Q: The target is an SCP domain-containing protein from Bacillota, or possibly one domain of it: MHTDTNDWTNVVTQVKKPQTTKPVVTRPVVTKPVDKPETTAPVAQPEAPKPTTPESNVGQAGDSQVNQFEKEVVRLTNIERSKQGLKPLTLNVELSKVARIKSKDMVDKKYFDHNSPTYGSPFDMMKSFGISYKAAGENIAYGQRTPEEVVKGWMNSPGHRANILNGNFTEIGVGFYNNYWTQMFIGK

The starting design is a 92-residue minibinder: MKLLYKYKNKDFSLSLFEPDDDDDDDYYELRIFLKLGPRIDENIRLYKIGSFIAVKVPKDAKIKFKVENGILEVRFDYSDGRIDYLTYPLDQ

A model of the two together, with the target as the first chain:
Amino acid sequence: MHTDTNDWTNVVTQVKKPQTTKPVVTRPVVTKPVDKPETTAPVAQPEAPKPTTPESNVGQAGDSQVNQFEKEVVRLTNIERSKQGLKPLTLNVELSKVARIKSKDMVDKKYFDHNSPTYGSPFDMMKSFGISYKAAGENIAYGQRTPEEVVKGWMNSPGHRANILNGNFTEIGVGFYNNYWTQMFIGK
Amino acid sequence: MKLLYKYKNKDFSLSLFEPDDDDDDDYYELRIFLKLGPRIDENIRLYKIGSFIAVKVPKDAKIKFKVENGILEVRFDYSDGRIDYLTYPLDQ
């Protein structure tokens, strides 16, 4: 019964809307109290049928490396999530394309910020490219040369780690361009 | 997009927007930016990082936040009585 309202700051909202009975279908965020993951056995999967149909690998070596860097960030991100008992994020190819456009925009327009002078906020950008979500997040980085460095850097920052470990996200996209990294998350 | 609320300090900013999109008339968008600066790894390489989250929130929900023990907590009180939390550790 103790009041925590003395420590809480209210976000003031406008309540002039008619009292709509529309069903509240979506909850914006759930901080899952993932009770300790009591079974965190990493499953060593024996084989993957290698999809060596190689159209993604046939491209220029630079294109392959960029795609490999982006995929490796996804893999490393999911390793960190697995350590916390979280479900892996599914790679969203369209979201990765948006993330790469964001990284290129930061290079081309010489800025480092979530807001783009070209595309607006991350919300505006995702929407203009047809990405829908109930929750979204973005981590950006500049200067790291490898996927390992960038994921380590994000994991060593509590706020960025919180995005990586957010249980409300289900999908991830990663863009790498010229030492700029963009990691985008959505939850549906 | 209309800004309805903003809080900003040295560690983060938190904003609430009313979107213009007809499909989202029942929701506000809560945006949180964590303040970030240059970082140096053990090899003395300068690098930067940044973090953002946006969440759609039903317009009839009440939203509050606090910082306790270096953690930003955001609480959502829904009209049906449910309560949810979003937490972000802040830099030391």
């Amino acid at each position: 019964m103790h009041t925590d309202t003395n420590d809480w700051t209210n976000v003031v909202t406008q309540v002039k809307k008619p009292q709509t009975t529309k069903p509240v279908v979506t909850r914006p965020v759930v901080t899952k109290p993932v009770d300790k993951p009591e079974t965190t056995a990493p499953v060593a999967q024996p084989e993957a049928p290698k999809p060596t149909t190689p159209e993604s690998n046939v491209g220029q070596a630079g294109d392959s490396q960029v795609n490999q860097f982006e995929k490796e960030v996804v893999r490393l991100t999911n390793i960190e999530r697995s350590k916390q008992g979280l479900k892996p994020l599914t790679l969203n190819v369209e979201l990765s394309k948006v993330a790469r456009i964001k990284s290129k925009d930061m290079v081309d327009k010489k800025y480092f910020d979530h807001n783009s002078p070209t595309y607006g906020s991350p919300f505006d950008m995702m929407k203009s490219f047809g990405i829908s979500y109930k929750a979204a997040g973005e981590n950006i980085a500049y200067g790291q040369r490898t996927p390992e460095e960038v994921v380590k850097g994000w994991m060593n920052s509590p706020g960025h780690r919180a995005n990586i470990l957010n249980g409300n996200f289900t999908e991830i996209g990663v863009g790498f361009y010229n030492n700029y990294w963009t990691q985008m998350f959505i939850g549906k | 997009m209309k800004l309805l609320y903003k809080y900003k300090n040295k560690d983060f900013s938190l904003s609430l927007f009313e979107p213009d999109d007809d499909d989202d008339d029942d929701y506000y968008e809560l945006r949180i930016f964590l303040k970030l600066g240059p970082r140096i790894d053990e090899n003395i390489r300068l690098y930067k990082i940044g973090s953002f989250i946006a969440v759609k929130v039903p317009k009839d929900a009440k939203i509050k936040f606090k910082v306790e023990n270096g953690i930003l907590e955001v609480r959502f009180d829904y009209s049906d009585g449910r309560i949810d939390y979003l937490t972000y550790p802040l830099d030391q």

A: Every structure and outcome here comes from computational prediction rather than measurement.

Q: What happens with R31F and F52Y together?

A: The variant is predicted to bind more weakly, and neither swap is kept. In the starting design, binder Arg31 rests against target Phe123, while binder Phe52 contacts target His114 and Pro122 and pairs its backbone with Glu138. The variant has no reliable placement on the target, so neither swap can be singled out.

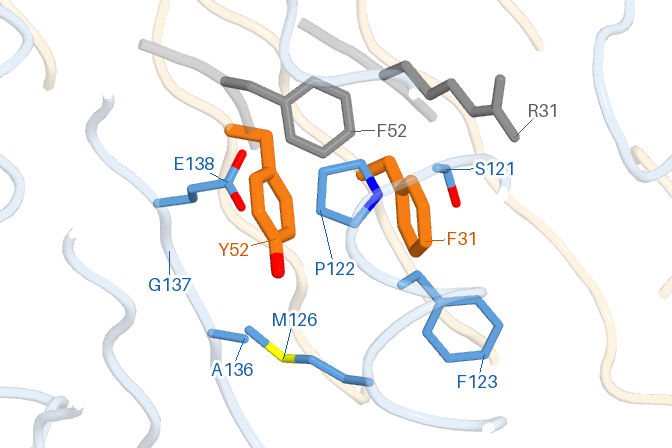
R31F and F52Y near target Pro122, Phe123 and Glu138, with old side chains gray, new ones orange and target residues blue. In every panel, a dashed line is a polar contact in that particular model; some don't hold up in repeat predictions, and the text doesn't count them.

Q: And K48R, in the binder's fourth strand?

A: It is predicted to be neutral, so the starting design stays. Binder Lys48 lies against target Phe112 and makes a backbone hydrogen bond with Tyr142. Arginine keeps the charge but loses that bond and only grazes Phe112. New contacts, including binder Tyr47 with target Tyr142, may compensate.

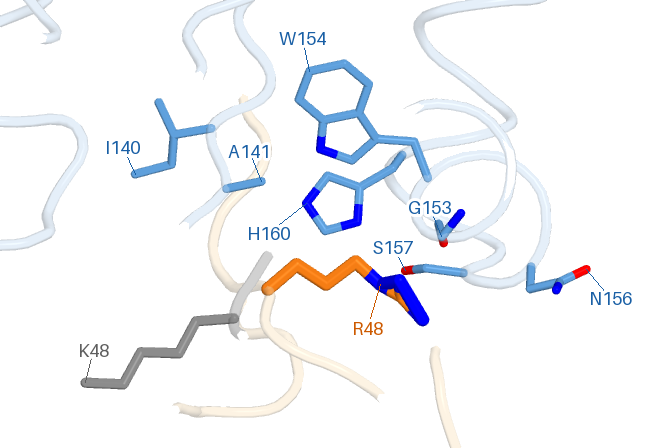
K48R with target Ile140, Ala141, Trp154 and His160.

Q: How do F33I and S51R fare?

A: The pair is expected to reduce affinity and is dropped. Binder Phe33 contacts target His114, and binder Ser51 hydrogen-bonds to target His114, Asn139 and Asn163. The variant finds no dependable binding position. A long arginine may not fit the serine's polar niche, though losing the phenylalanine ring could also matter.

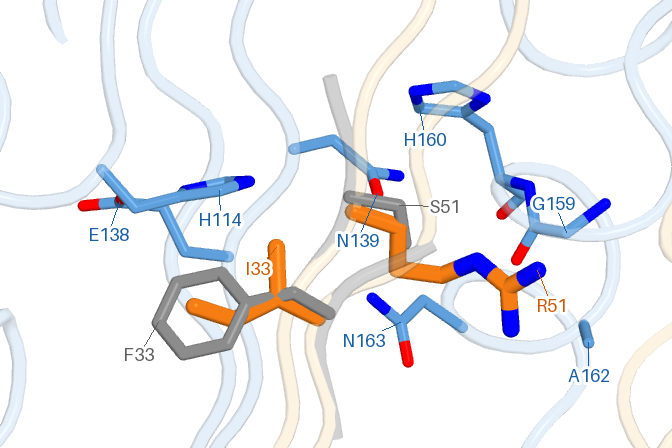
S51R and F33I, laid onto the earlier design's pose, near target His114, Asn139, His160 and Asn163.

Q: What about Y27D with R31Y, both in the third strand?

A: This is a poorer predicted binder, and the starting design stands. Binder Tyr27 has no lasting target contact, whereas Arg31 meets target Phe123. The variant's placement is again uncertain. Both variants with an aromatic residue at 31 share that problem, which hints that arginine suits the site, but each carries another swap.

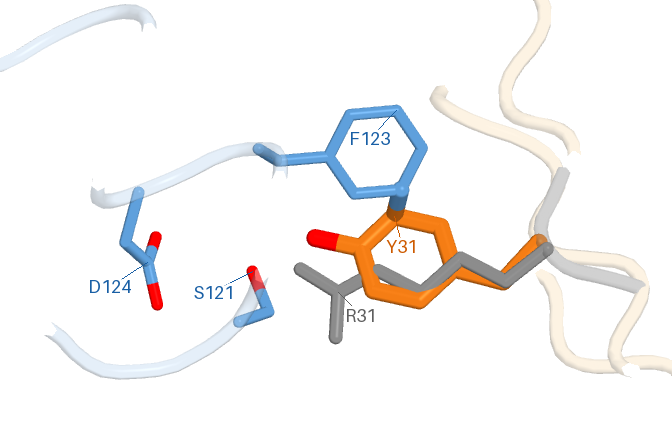
R31Y beside target Ser121, Phe123 and Asp124.

Q: Does D60E, in a binder loop, change anything?

A: Predicted affinity is about the same, and the swap is left out. Both side chains are acidic, and neither holds a contact with the target. A salt bridge appears elsewhere, between binder Arg31 and target Asp124, without an evident gain.

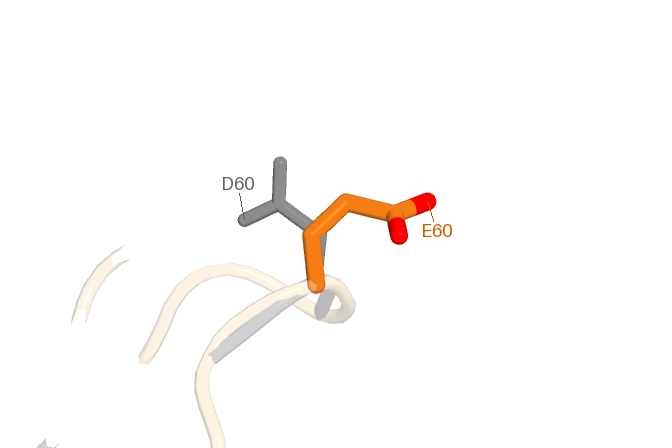
D60E, with the old binder laid onto the new pose and no target residue close enough to draw.

Q: What do I49L, T87E and Y88Q do together?

A: They are expected to enhance affinity, and this becomes the best design so far. Binder Leu49 keeps the isoleucine's contacts with target Ala141 and His160 and also reaches Trp154, so its shape may suit this largely hydrophobic patch. In the seventh strand, Glu87 only brushes target Ala162, as threonine does, and Gln88 touches it more lightly than tyrosine. The binder also shifts, and no single swap can take the credit.

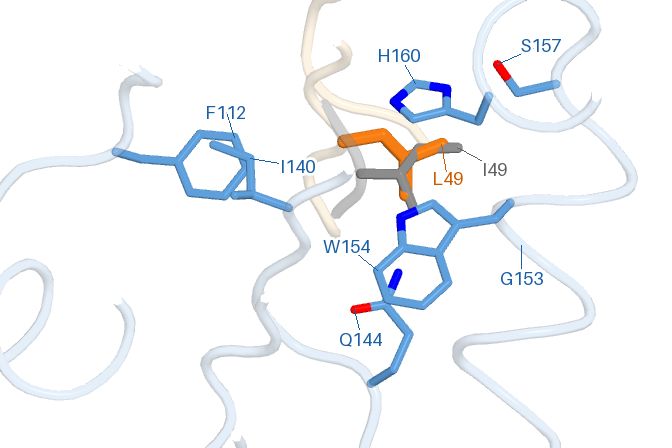
I49L among target Phe112, Ile140, Trp154 and His160.

Q: What does K64R do to that design?

A: The swap is predicted to be neutral and is not adopted. Binder Lys64, in the fifth strand, leans on target Trp8. Arginine keeps this contact and adds Thr9 and Asn10, while binder Lys66 loses target Asp7. Either long, basic side chain seems able to lie along the tryptophan.

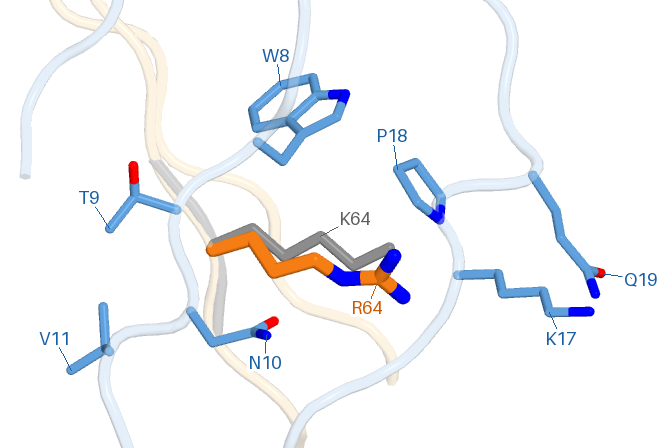
K64R near target Trp8, Thr9 and Asn10, with the old binder laid onto the new pose.

Q: And I53L, in the fourth strand?

A: No real change in affinity is expected, so Ile53 stays. Isoleucine and leucine both sit against target Phe169, although the binder moves somewhat. This aromatic ring apparently accepts either branched hydrophobic shape.

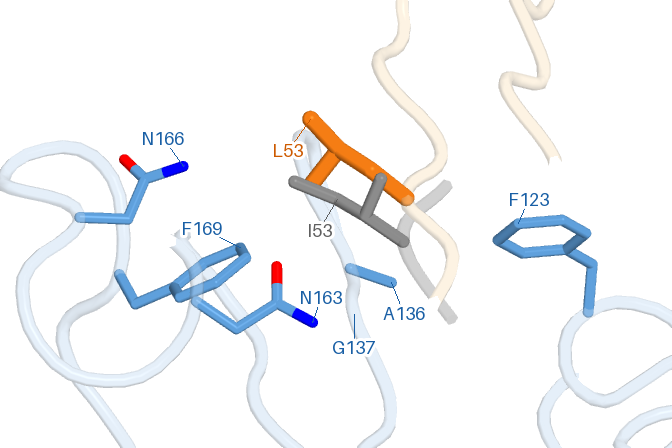
I53L near target Ala136, Asn166 and Phe169.

Q: How about the loop swaps M1L and D20V?

A: The variant is predicted to bind about as tightly, and neither swap is retained. Binder Leu1 takes over the methionine's hydrophobic contact with target Phe123. Position 20 makes no persistent target contact as aspartate or valine.

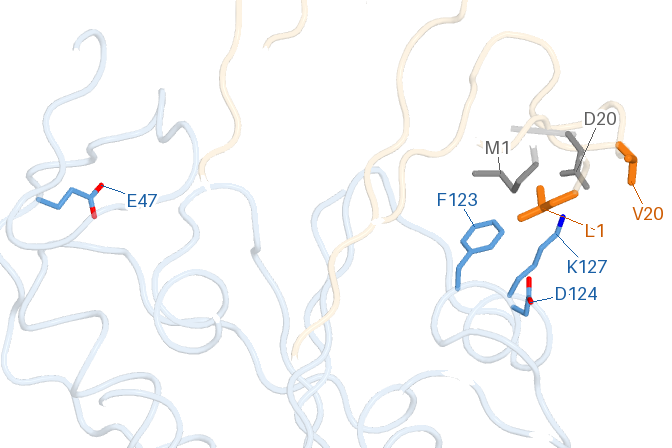
M1L and D20V with target Phe123, Asp124 and Lys127.

Q: What if F33Y, I53L and R75H are combined?

A: The combination is predicted to be deleterious and is set aside. Binder positions 33, 53 and 75 still meet target His114, Phe169 and Trp8, respectively. However, the binder shifts, separating its Glu29 from target Phe123 and its Tyr85 from Trp8, while its Ser51 gains a hydrogen bond to the backbone of target Gly159. Since I53L alone is neutral in the predictions, suspicion falls on the added hydroxyl at 33 or the shorter side chain at 75.

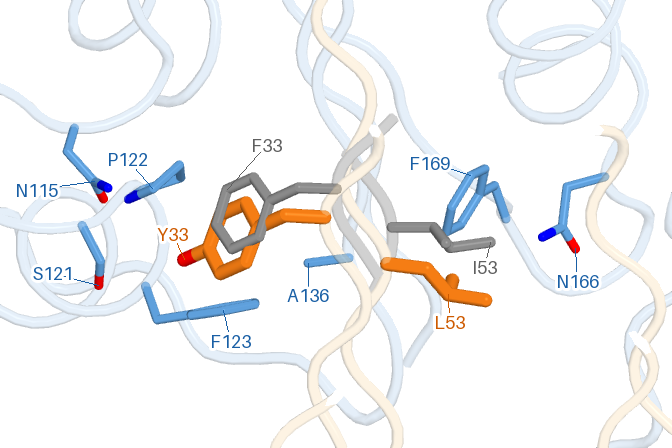
F33Y and I53L near target Pro122, Phe123 and Phe169.

Q: What comes of L49T, G50P and K64D?

A: Weaker binding is predicted, so the best design so far is unchanged. Binder Thr49 gains hydrogen bonds to target Ile140 and His160 but lacks the leucine's contact with Trp154. Proline has no backbone NH, and binder Pro50 loses the glycine's backbone pairing with target Ile140. Binder Asp64 hardly reaches target Trp8, and the shifted binder loses the salt bridge from its Arg45 to target Glu149. Any of these losses could contribute.

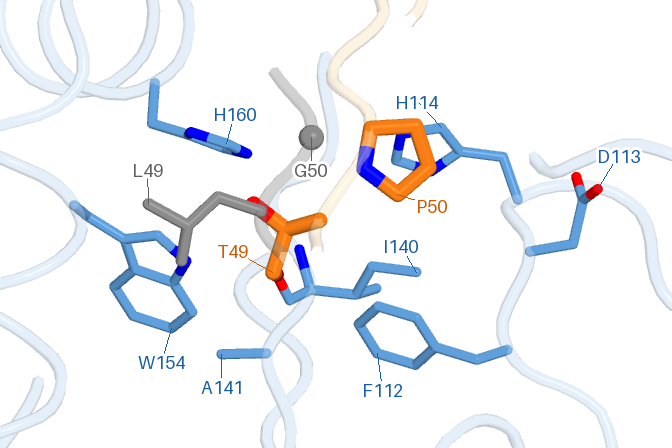
L49T and G50P near target His114, Ile140, Trp154 and His160.

Q: What about K66V, in the fifth strand?

A: This swap is expected to reduce affinity and is not kept. Binder Lys66 lies against target Asp7 and Trp8, whereas valine only skims target Lys16 and Lys17. The arrangement shifts, and binder Tyr5, Leu16 and Tyr28 lose contacts with target Val11 or Thr13. The long, positive lysine may help hold the target's N-terminal segment in place.

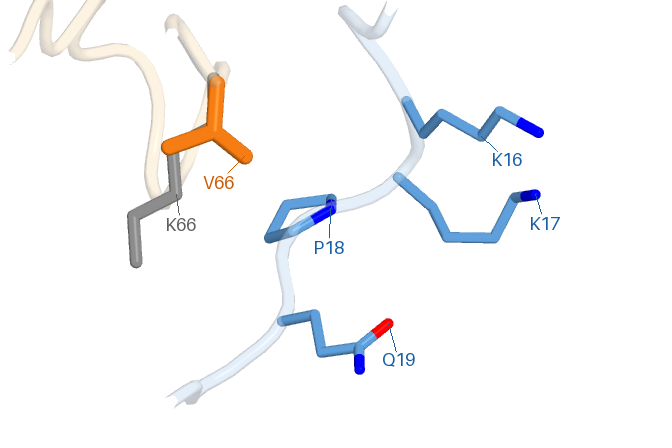
K66V near target Lys16, Lys17, Pro18 and Gln19, with the old binder laid onto the new pose.

Q: How does F52A fare?

A: It is predicted to bind more tightly and becomes the best design so far. Binder Phe52 contacts target His114, Pro122, Gly137 and Glu138. Alanine touches His114 and Phe123 and keeps the backbone hydrogen bonds to Glu138 and Asn163. Binder Glu29 trades target Phe123 for Tyr133 and a salt bridge with Lys127, although binder Arg31 also nears that like-charged lysine. Removing the ring may let the surfaces settle together more comfortably.

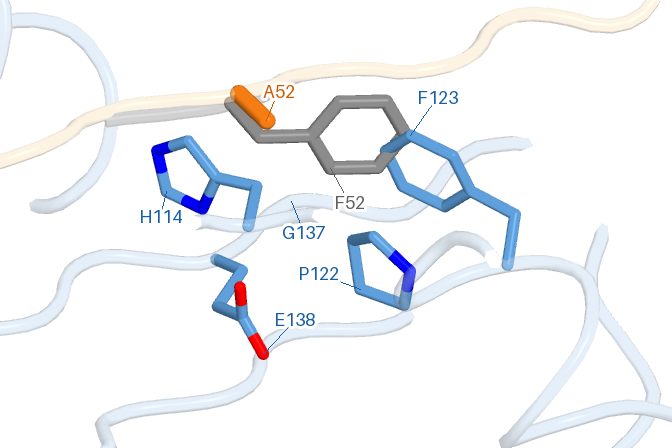
F52A beside target His114, Pro122, Phe123 and Glu138.

Q: And K6E with L46P?

A: The result is a better predicted binder, and both swaps carry forward. Binder position 6, in the first strand, has no stable target contact before or after. In a binder loop, Leu46 just grazes target Tyr142, and proline gives that up. The binder shifts, but these contacts do not explain the gain.

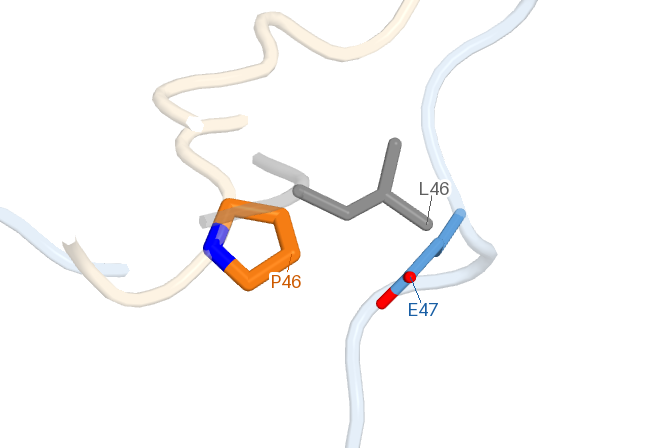
L46P with target Glu47.

Q: What happens with L86P and P89Q, in the seventh strand?

A: The variant is predicted to bind much more weakly and is discarded. Binder Pro89 nestles against target Pro158, while glutamine makes only glancing contact with Pro158 and Gly159. Position 86 does not engage the target either way, but a proline there could distort the strand. The binder moves, and either swap might be responsible.

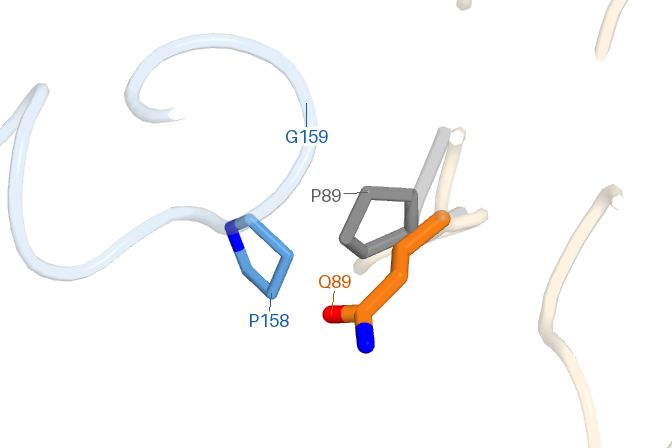
P89Q near target Pro158 and Gly159, with the old binder laid onto the new pose.

Q: What about L34V, A52K and D60K?

A: Together they are predicted to be strongly deleterious, and none is kept. Binder Val34 loses the leucine's contact with target Gly159. Binder Lys52 reaches target Pro122 and hydrogen-bonds to Asn115, but the backbone bond to Asn163 disappears, as do the contacts of binder Phe33 with target Pro122 and Phe123. Binder position 60 stays clear of the target. Crowding at 52 would fit the earlier result with alanine, though this variant does not isolate it.

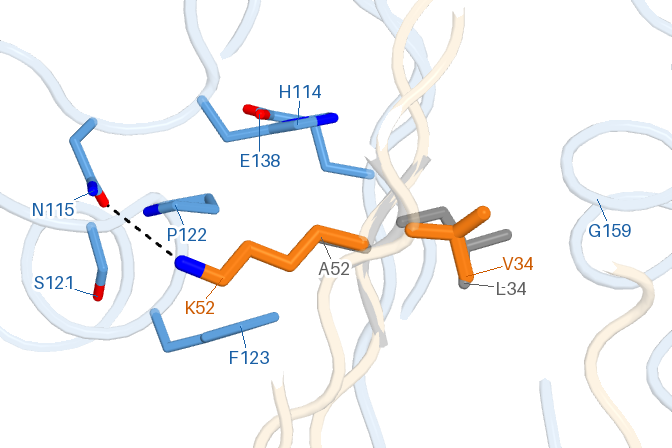
A52K and L34V near target His114, Asn115, Pro122, Phe123 and Gly159.

Q: And E73P, in the sixth strand?

A: It is predicted to be neutral, so Glu73 remains. Both glutamate and proline contact target Trp8, suggesting that the charge is dispensable here. The binder shifts, and its Pro89 gains a contact with target Ala162.

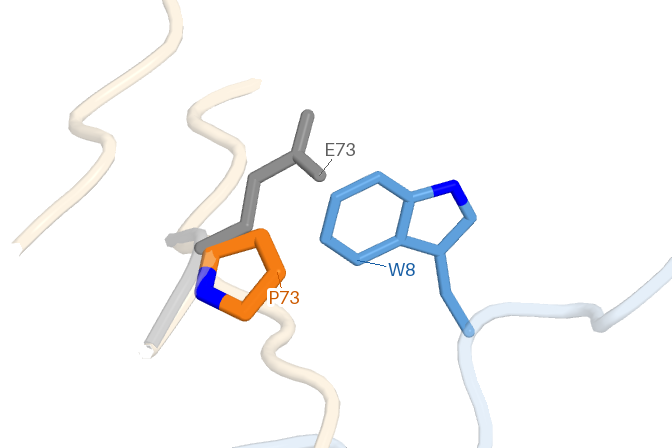
E73P beside target Trp8, with the old binder laid onto the new pose.

Q: Which design is best overall?

A: The one carrying K6E, L46P, I49L, F52A, T87E and Y88Q. It is a far better predicted binder than the starting design, and its interface is modelled with confidence.

Its sequence is: MKLLYEYKNKDFSLSLFEPDDDDDDDYYELRIFLKLGPRIDENIRPYKLGSAIAVKVPKDAKIKFKVENGILEVRFDYSDGRIDYLEQPLDQ

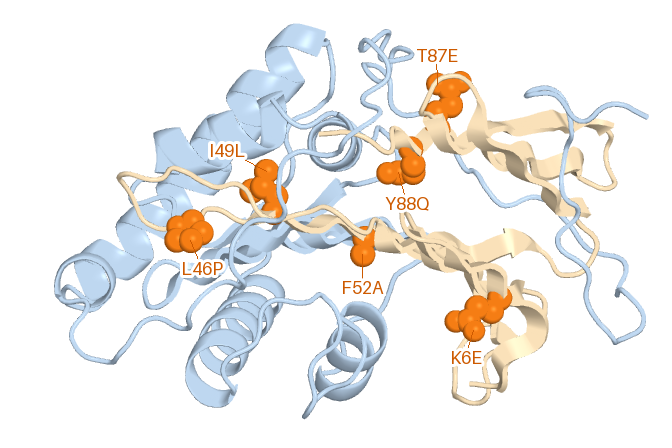
The final complex, with the target pale blue, the binder pale orange and side chains that differ from the start as orange spheres.

Q: What does this target want from a binder?

A: The predictions favor a strand, binder residues 48 to 56, whose backbone pairs with the target from Tyr142 to Lys134. Along it, they favor a hydrophobic residue at 49 by target Ala141 and His160, a small one at 52, and isoleucine or leucine at 53 against target Phe169. Gly50 and the hydrogen-bonding Ser51 look worth preserving, though both are only changed alongside other swaps.

A second stretch, binder residues 63 to 66, holds the target's N-terminal segment. Ile63 and Phe65 pair with target Val11 and Thr9, while lysine or arginine at 64 and lysine at 66 lie against Trp8. Elsewhere, the favored design sets Glu29 against target Lys127, Arg31 against Asp124, Phe33 against His114 and Phe123, Leu34 against Gly159, and Pro89 against Pro158.

The predictions disfavor valine at 66. Less certainly, because the swaps come in groups, they argue against bulk at 51 or 52, aromatic residues at 31, and proline at 50 or 86. Extra contacts alone do not ensure tighter predicted binding, and the clearest single gain comes from making a side chain smaller while keeping the backbone pairing intact.